# Mutating a nanobody against a HicB-like antitoxin

The target is a HicB-like antitoxin domain-containing protein from Bacillota.

Target sequence: MQKLFYPAIFHKAEEGGFWITFPDIPECMTQGDDMQQSYEMAVEALGLALASREEEKQEIPAPSEPCKFKVSDDEFCVVIEFDMLAYKKRTNSKAVKKTLSIPEWLNEEASALGINFSQVLQEALMQKVGIK

Starting nanobody, numbered sequentially along the chain: QVQLQESGGGLVQAGGSLRLSCKASGIIVRDYDMTWYRQAPGKERELVALIFSSGSPKTVDSVKGRFTISRDNVQNTVYLEMNNLKPEDTAVYYCNAKNLGLRAMYWGQGTQVTVSS

The predicted pose of the binder on its target:
């Protein structure tokens, strides 16, 4: 499978960093604290969007030409390199079970709110290992 | 199971106001990037406003100053305040929740907003 190259629009954020949109894929957007993280987050956002479309059997749009887009003074176009096979290999979704203990009061409060314990745990662990 | 339930759409006169709500269950909205999209007949779905889990709200230029996105973490709800509505704002408005770290993305069913001239 060949790599795909989608244009992204990096918008300078007032608070620093960038927020990112993709002209070809409206649901694909993210943010980053600096240029490096923004690029990494753009690749992850693109992977989620394209994999989700593929799973739901939706059209995968062809990348637009980067020079086609008008940008404001605080925006610029960045071409995002994407490899679906590499993305799928590194995002292996096999789940494992872990048996854990939490305080009874916390279990009761979280359950009453309908919280997905697995999702919350995954997010917290990803932050700890350095994935935002 | 995750659900996003939009409400607050309807018919309104040009210059009027509406407040859309997106009530979430099965996720905590504070941990998600929450977004409003809209789709007019015959047009592609487009971004309107978003609020990142870690950042301030953003709106697109076409609605800047007229639309405001906000989040109520206690009620687990995201709002879109729409003021000075114009006929070109007529569309189905969709709520979206995304967390890239969890590789999770969810859509609501949408709510119709119709602005008469």
């Amino acid at each position: 499978m060949q790599k795909l190259f989608y244009p992204a629009i990096f918008h300078k954020a007032e608070e620093g960093g960038f927020w990112i949109t993709f002209p070809d894929i409206p649901e694909c957007m993210t943010q980053g604290d600096d240029m490096q993280q923004s690029y990494e987050m753009a690749v992850e956002a693109l992977g989620l969007a394209l994999a989700s479309r593929e799973e739901e059997k939706q059209e995968i749009p062809a990348p637009s030409e980067p020079c086609k887009f008008k940008v404001s003074d605080d925006e610029f176009c960045v071409v995002i390199e994407f490899d679906m096979l590499a993305y799928k290999k590194r995002t292996n979704s096999k789940a494992v079970k872990k048996t854990l203990s939490i305080p009874e009061w916390l279990n009761e409060e979280a359950s009453a709110l309908g919280i997905n314990f697995s999702q919350v745990l995954q997010e917290a662990l990803m932050q700890k290992v350095g994935i935002k | 199971q995750v659900q996003l339930q939009e409400s607050g759409g309807g018919l309104v006169q040009a210059g009027g106001s509406l407040r859309l709500s997106c009530k979430a269950s099965g996720i905590i909205v504070r941990d998600y990037d929450m977004t409003w999209y809209r789709q007019a007949p015959g047009k592609e779905r487009e971004l309107v406003a978003l609020i990142f889990s870690s950042g301030s709200p953003k709106t697109v230029d076409s609605v800047k100053g007229r639309f405001t996105i906000s989040r109520d973490n206690v009620q687990n709800t995201v709002y879109l305040e729409m003021n000075n509505l114009k006929p070109e704002d007529t569309a189905v408005y969709y709520c979206n929740a995304k967390n890239l770290g969890l590789r999770a993305m969810y859509w609501g069913q949408g709510t119709q907003v119709t602005v008469s001239s």

All structures and binding effects here are computed, not measured.

## CDR3 and CDR1

Mutant 1 changes the binder's L to N at position 102, and predicted binding is essentially unchanged. Neither side chain at this CDR3 position keeps a lasting contact with the target, which may explain why a polar amide can replace a hydrophobic group. The starting design remains the parent, the best design so far against which each mutant is compared.

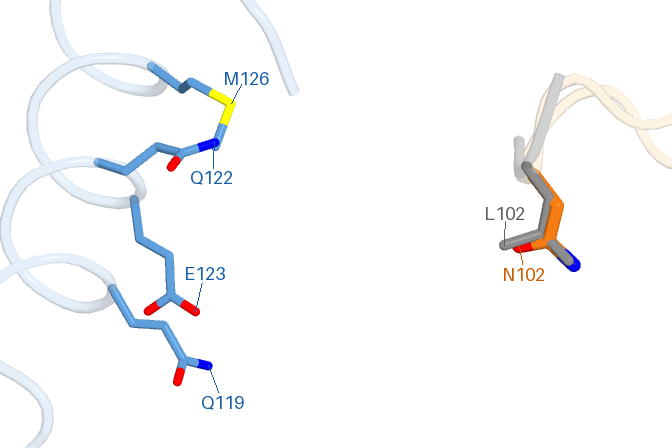
L to N at position 102, with the old side chain gray, the new one orange, and target Q119, Q122, E123 and M126 blue. Dashes in these pictures mark polar contacts in a single prediction; some don't hold up in repeat predictions, and the text doesn't count them.

Mutant 2 combines D to Q at position 31 and Y to H at position 32 in CDR1 with N to Y at position 99 in CDR3. It is predicted to bind much more weakly. None of these positions steadily engages the target before or after, yet hydrogen bonds disappear from binder S54 to target Q31 and from binder K98 to the target M29 backbone. The effect may be indirect, through loop shape.

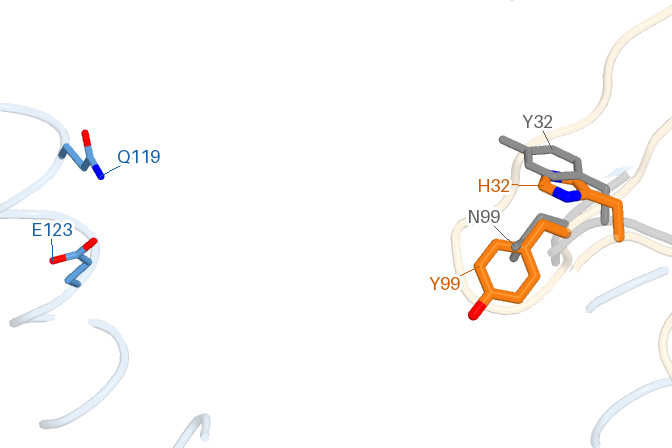
N to Y at position 99 and Y to H at position 32, with target Q119 and E123.

Mutant 3, R to G at position 103 in CDR3, reduces predicted binding. The arginine rests against target T91, whereas glycine only grazes target L48, and binder K98 loses its bond to the target M29 backbone. Lost packing and a more flexible loop could both contribute.

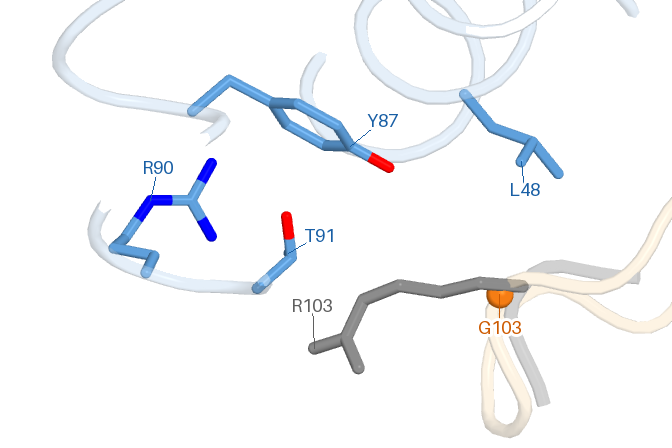
R to G at position 103, with target L48, Y87, R90 and T91.

## CDR2 and the target's strands

Mutant 4 carries S to G at position 56 and K to N at position 58 in CDR2, plus N to R at position 99. The modelled interaction gets far weaker. Glycine gives up serine's hydrogen bond to target E15, and asparagine gives up lysine's salt bridge to it, though it still lies against target W19 and now hydrogen-bonds there. Binder R99 finds no steady partner. The pose shifts, separating binder K98 from the target E27 backbone and binder R103 from target T91, and no single mutation can be blamed.

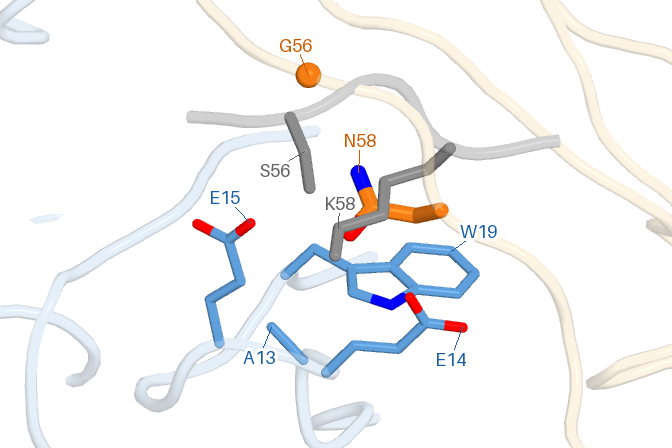
K to N at position 58 and S to G at position 56, with target A13, E14, E15 and W19.

For mutant 5, F to L at position 52 in CDR2, the predicted effect is negative. Phenylalanine spans target W19, M29, T30 and Q31, while leucine reaches only Q31. The broad, flat ring seems to cover this strand surface as a smaller hydrophobic group cannot.

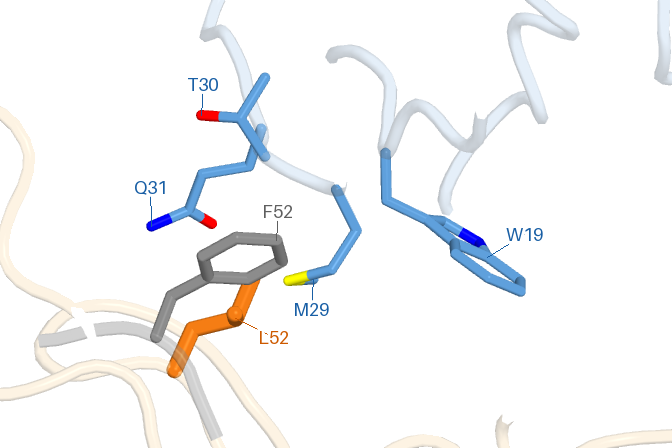
F to L at position 52, with target W19, M29, T30 and Q31.

## CDR3 and the target's helices

Mutant 6 has G to I at position 101, R to E at position 103 and A to I at position 104. Predicted binding is sharply reduced. In the parent, G101 has no steady contact, R103 meets target T91 and A104 brushes target L48. The mutant cannot be placed reliably on the target, so there are no new contacts to explain the loss. Added bulk and reversed charge are both possible causes.

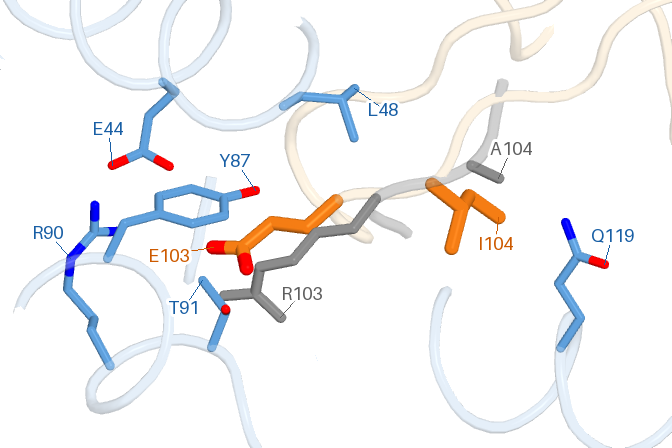
R to E at position 103 and A to I at position 104, with target E44, L48, Y87, R90 and T91.

Mutant 7 has K to Q at position 98, L to I at position 100 and A to L at position 104. It is predicted to bind more tightly and becomes the parent. Glutamine stays against target M29 and L48 but lacks lysine's hydrogen bonds to the target backbone at E27 and M29. Isoleucine keeps the helix contacts at target M41, E44 and A45 and trades L48 for T30, while binder position 104 still only skims target L48. Isoleucine's branching may fit better between helix and strand, but the contacts do not clearly explain the gain.

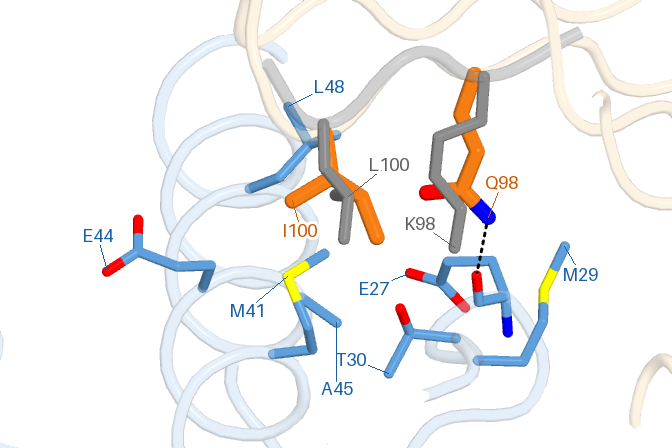
L to I at position 100 and K to Q at position 98, with target E27, M29, T30, M41, E44, A45 and L48.

## CDR2 and its neighbours across the site

Mutant 8 pairs L to P at position 50 with S to R at position 56, both in CDR2. The modelled interaction gets stronger, and both mutations are carried forward. Proline keeps leucine's contact with target W19 and adds M29, while arginine lies along target E15 in place of serine's hydrogen bond. In the binder framework, Y37 gains a hydrogen bond to the target E27 backbone and L47 meets target W19, although binder Q98 and I100 lose their packing with target M29 and T30, respectively. Compact proline may let the framework settle closer.

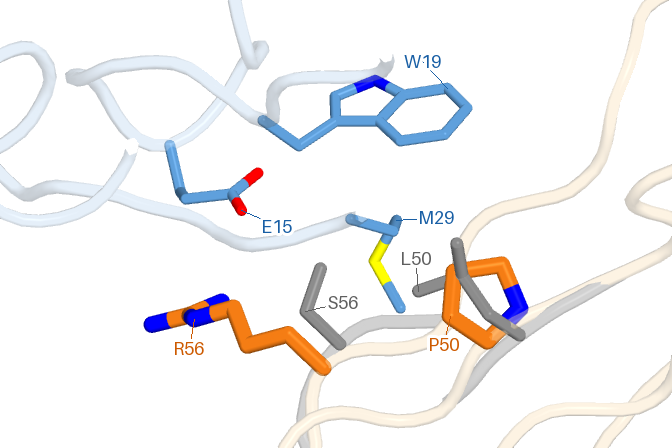
L to P at position 50 and S to R at position 56, with target E15, W19 and M29.

Mutant 9, S to G at position 54 with I to L at position 100, is predicted to bind more weakly. Glycine removes a faint CDR2 contact with target Q31. Leucine keeps target M41 and A45 but exchanges E44 for L48. Either mutation could be responsible.

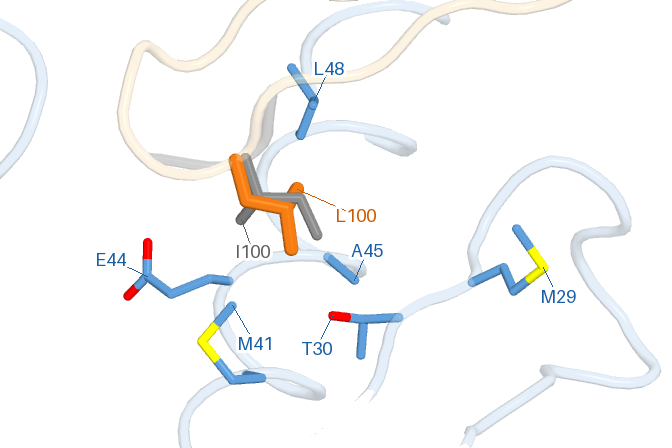
I to L at position 100, with target M41, E44, A45 and L48.

Mutant 10 makes F to L at position 52 in the current parent, and predicted binding is reduced. Leucine again retains only target Q31, and binder L47 parts from target W19. A new backbone hydrogen bond between binder R56 and target E15 apparently cannot make up for the missing ring.

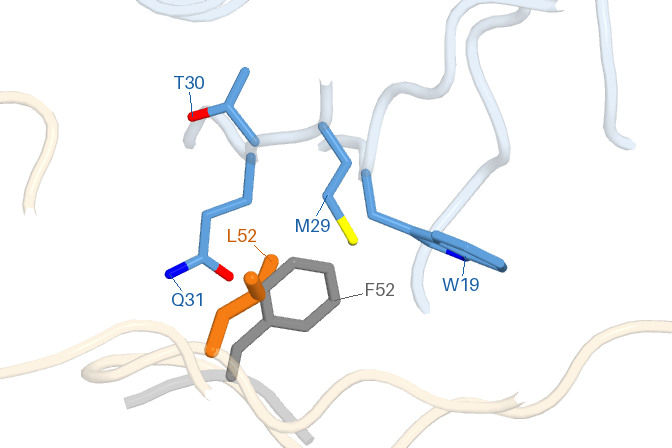
F to L at position 52, with target W19, M29, T30 and Q31.

With mutant 11, S to D at position 54, predicted binding is improved, and this becomes the parent. Serine hardly reaches target Q31, whereas aspartate hydrogen-bonds to it. The longer side chain ends in a carboxylate, a good acceptor for a glutamine amide, which plausibly explains the gain from this lone mutation.

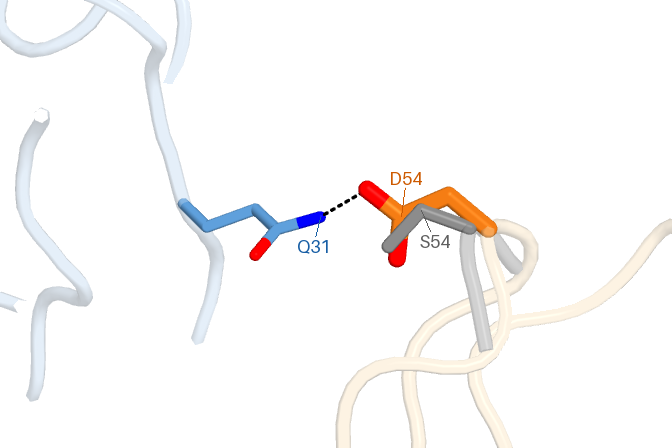
S to D at position 54, with target Q31.

Mutant 12 combines F to Q at position 52 with R to A at position 103. The predicted effect is strongly negative. Glutamine keeps only target Q31 of the ring's partners, while alanine still touches target T91. Binder T35 also loses target M29, and binder Y37 loses its packing and hydrogen bond with target P26. This fits a need for the ring, though the shorter side chain at position 103 may share the blame.

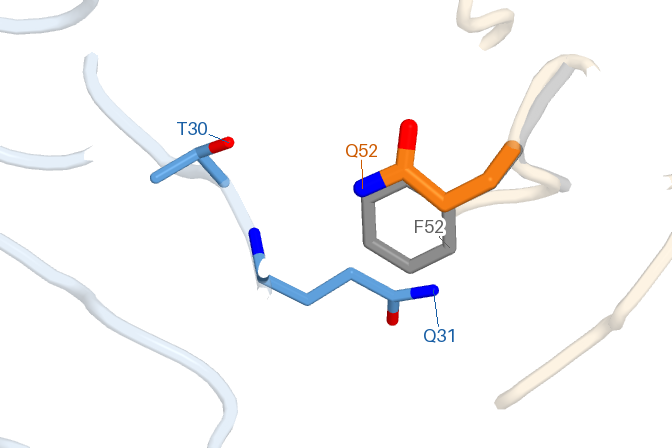
F to Q at position 52, with target T30 and Q31 and the old binder overlaid on the new pose.

Mutant 13 has R to S at position 56, Q to L at position 98 and I to L at position 100. The modelled interaction gets weaker. In this parent, R56 forms a salt bridge with target E15, and Q98 hydrogen-bonds to the target M29 backbone. Serine offers only a hydrogen bond, and leucine at 98 has no polar group and merely brushes target M29 and L48. These losses may outweigh the new contacts of binder L100 with target L48 and binder L47 with target M29, and a salt bridge from binder R103 to target E44.

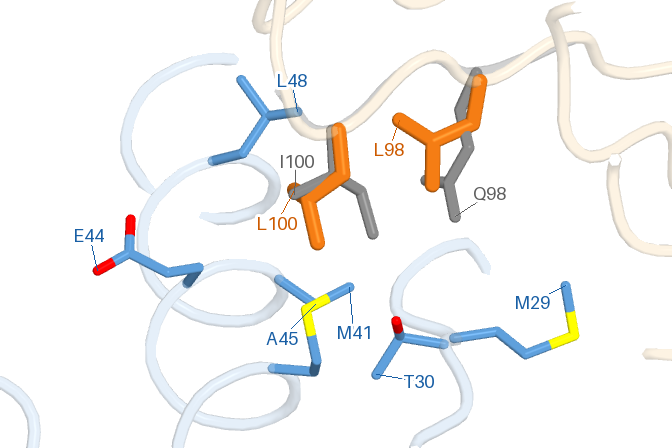
I to L at position 100 and Q to L at position 98, with target M29, M41, E44, A45 and L48 and the old binder overlaid on the new pose.

Mutant 14 brings together T to K at position 35 in CDR1, D to Y at position 54 and R to H at position 56. It is predicted to bind more weakly. Lysine keeps target M29 and adds a hydrogen bond to the E27 backbone, while tyrosine makes a backbone hydrogen bond with target Q31 and also bonds to D33. Histidine stays against target E15, but a backbone hydrogen bond replaces the salt bridge. Binder L47 moves from target W19 to M29, and binder I100 gains target T30. The lost charge pair or the cost of burying lysine may outweigh the added contacts.

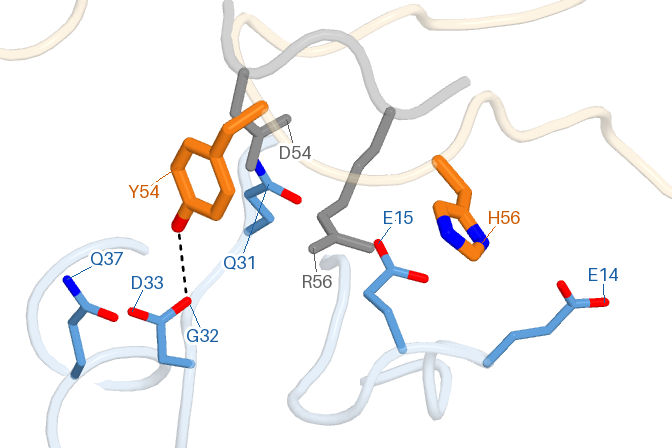
D to Y at position 54 and R to H at position 56, with target E15, Q31 and D33.

In mutant 15, P to L at position 50 with K to R at position 58, predicted binding is reduced. Each position keeps its target partners: W19 and M29 for position 50, and W19 and the E15 salt bridge for position 58. Nearby, binder Q98 gains packing with target M29, but binder T35 loses it and binder L47 leaves target W19. Larger side chains may be holding their neighbours off the surface.

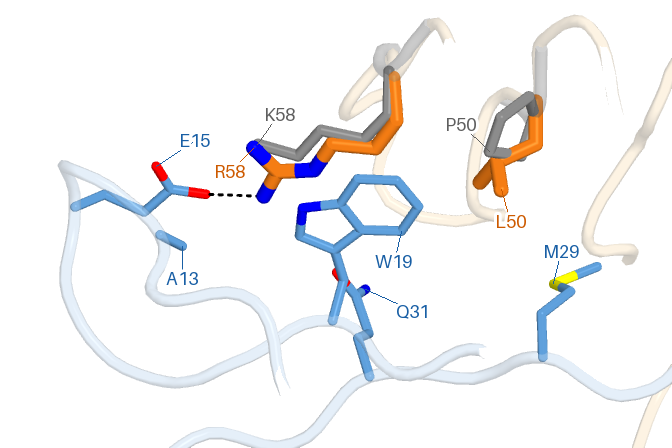
K to R at position 58 and P to L at position 50, with target E15, W19 and M29 and the old binder overlaid on the new pose.

Mutant 16, K to Y at position 58 with T to L at position 59 in CDR2, leaves predicted binding about unchanged, so the parent stays. Tyrosine replaces the salt bridge to target E15 with a hydrogen bond, keeps W19 and adds A13, which looks like an even trade. Binder position 59 only grazes target W19 either way.

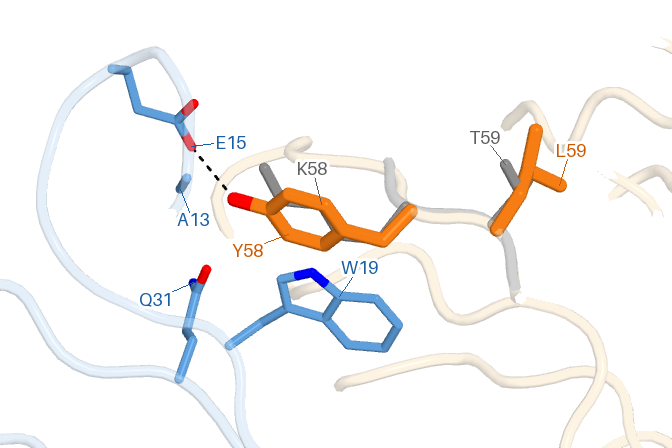
K to Y at position 58 and T to L at position 59, with target A13, E15, W19 and Q31.

## The whole interface

The best design is mutant 11, predicted to bind far more tightly than the start. It carries L to P at position 50, S to D at 54, S to R at 56, K to Q at 98, L to I at 100 and A to L at 104, and its modelled interface is confident.

Final sequence: QVQLQESGGGLVQAGGSLRLSCKASGIIVRDYDMTWYRQAPGKERELVAPIFSDGRPKTVDSVKGRFTISRDNVQNTVYLEMNNLKPEDTAVYYCNAQNIGLRLMYWGQGTQVTVSS

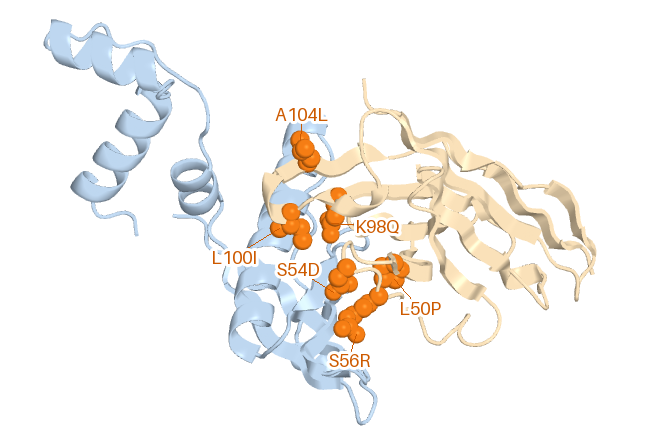
The final complex, with the target pale blue, the binder pale orange and side chains that differ from the start as orange spheres.

The predictions favor a binder that covers target W19 and M29 with nonpolar groups and places polar partners around them. Single mutations support an aromatic ring at binder position 52, an acceptor such as aspartate at 54 for target Q31, and arginine over glycine at 103, beside target T91.

Combined mutations suggest, less surely, compact proline at 50, positively charged arginine at 56 for target E15, polar glutamine at 98 for the target M29 backbone, and branched, hydrophobic isoleucine at 100 against the helix. Position 58 appears to accept lysine or tyrosine, each reaching target E15 and W19. Binder Y37 and W107, never varied, lie against the target loop at E27.

The predictions disfavor giving up the ring at 52, trimming contact residues to glycine, and changing several loop residues at once on the assumption that those without target contacts are free to vary.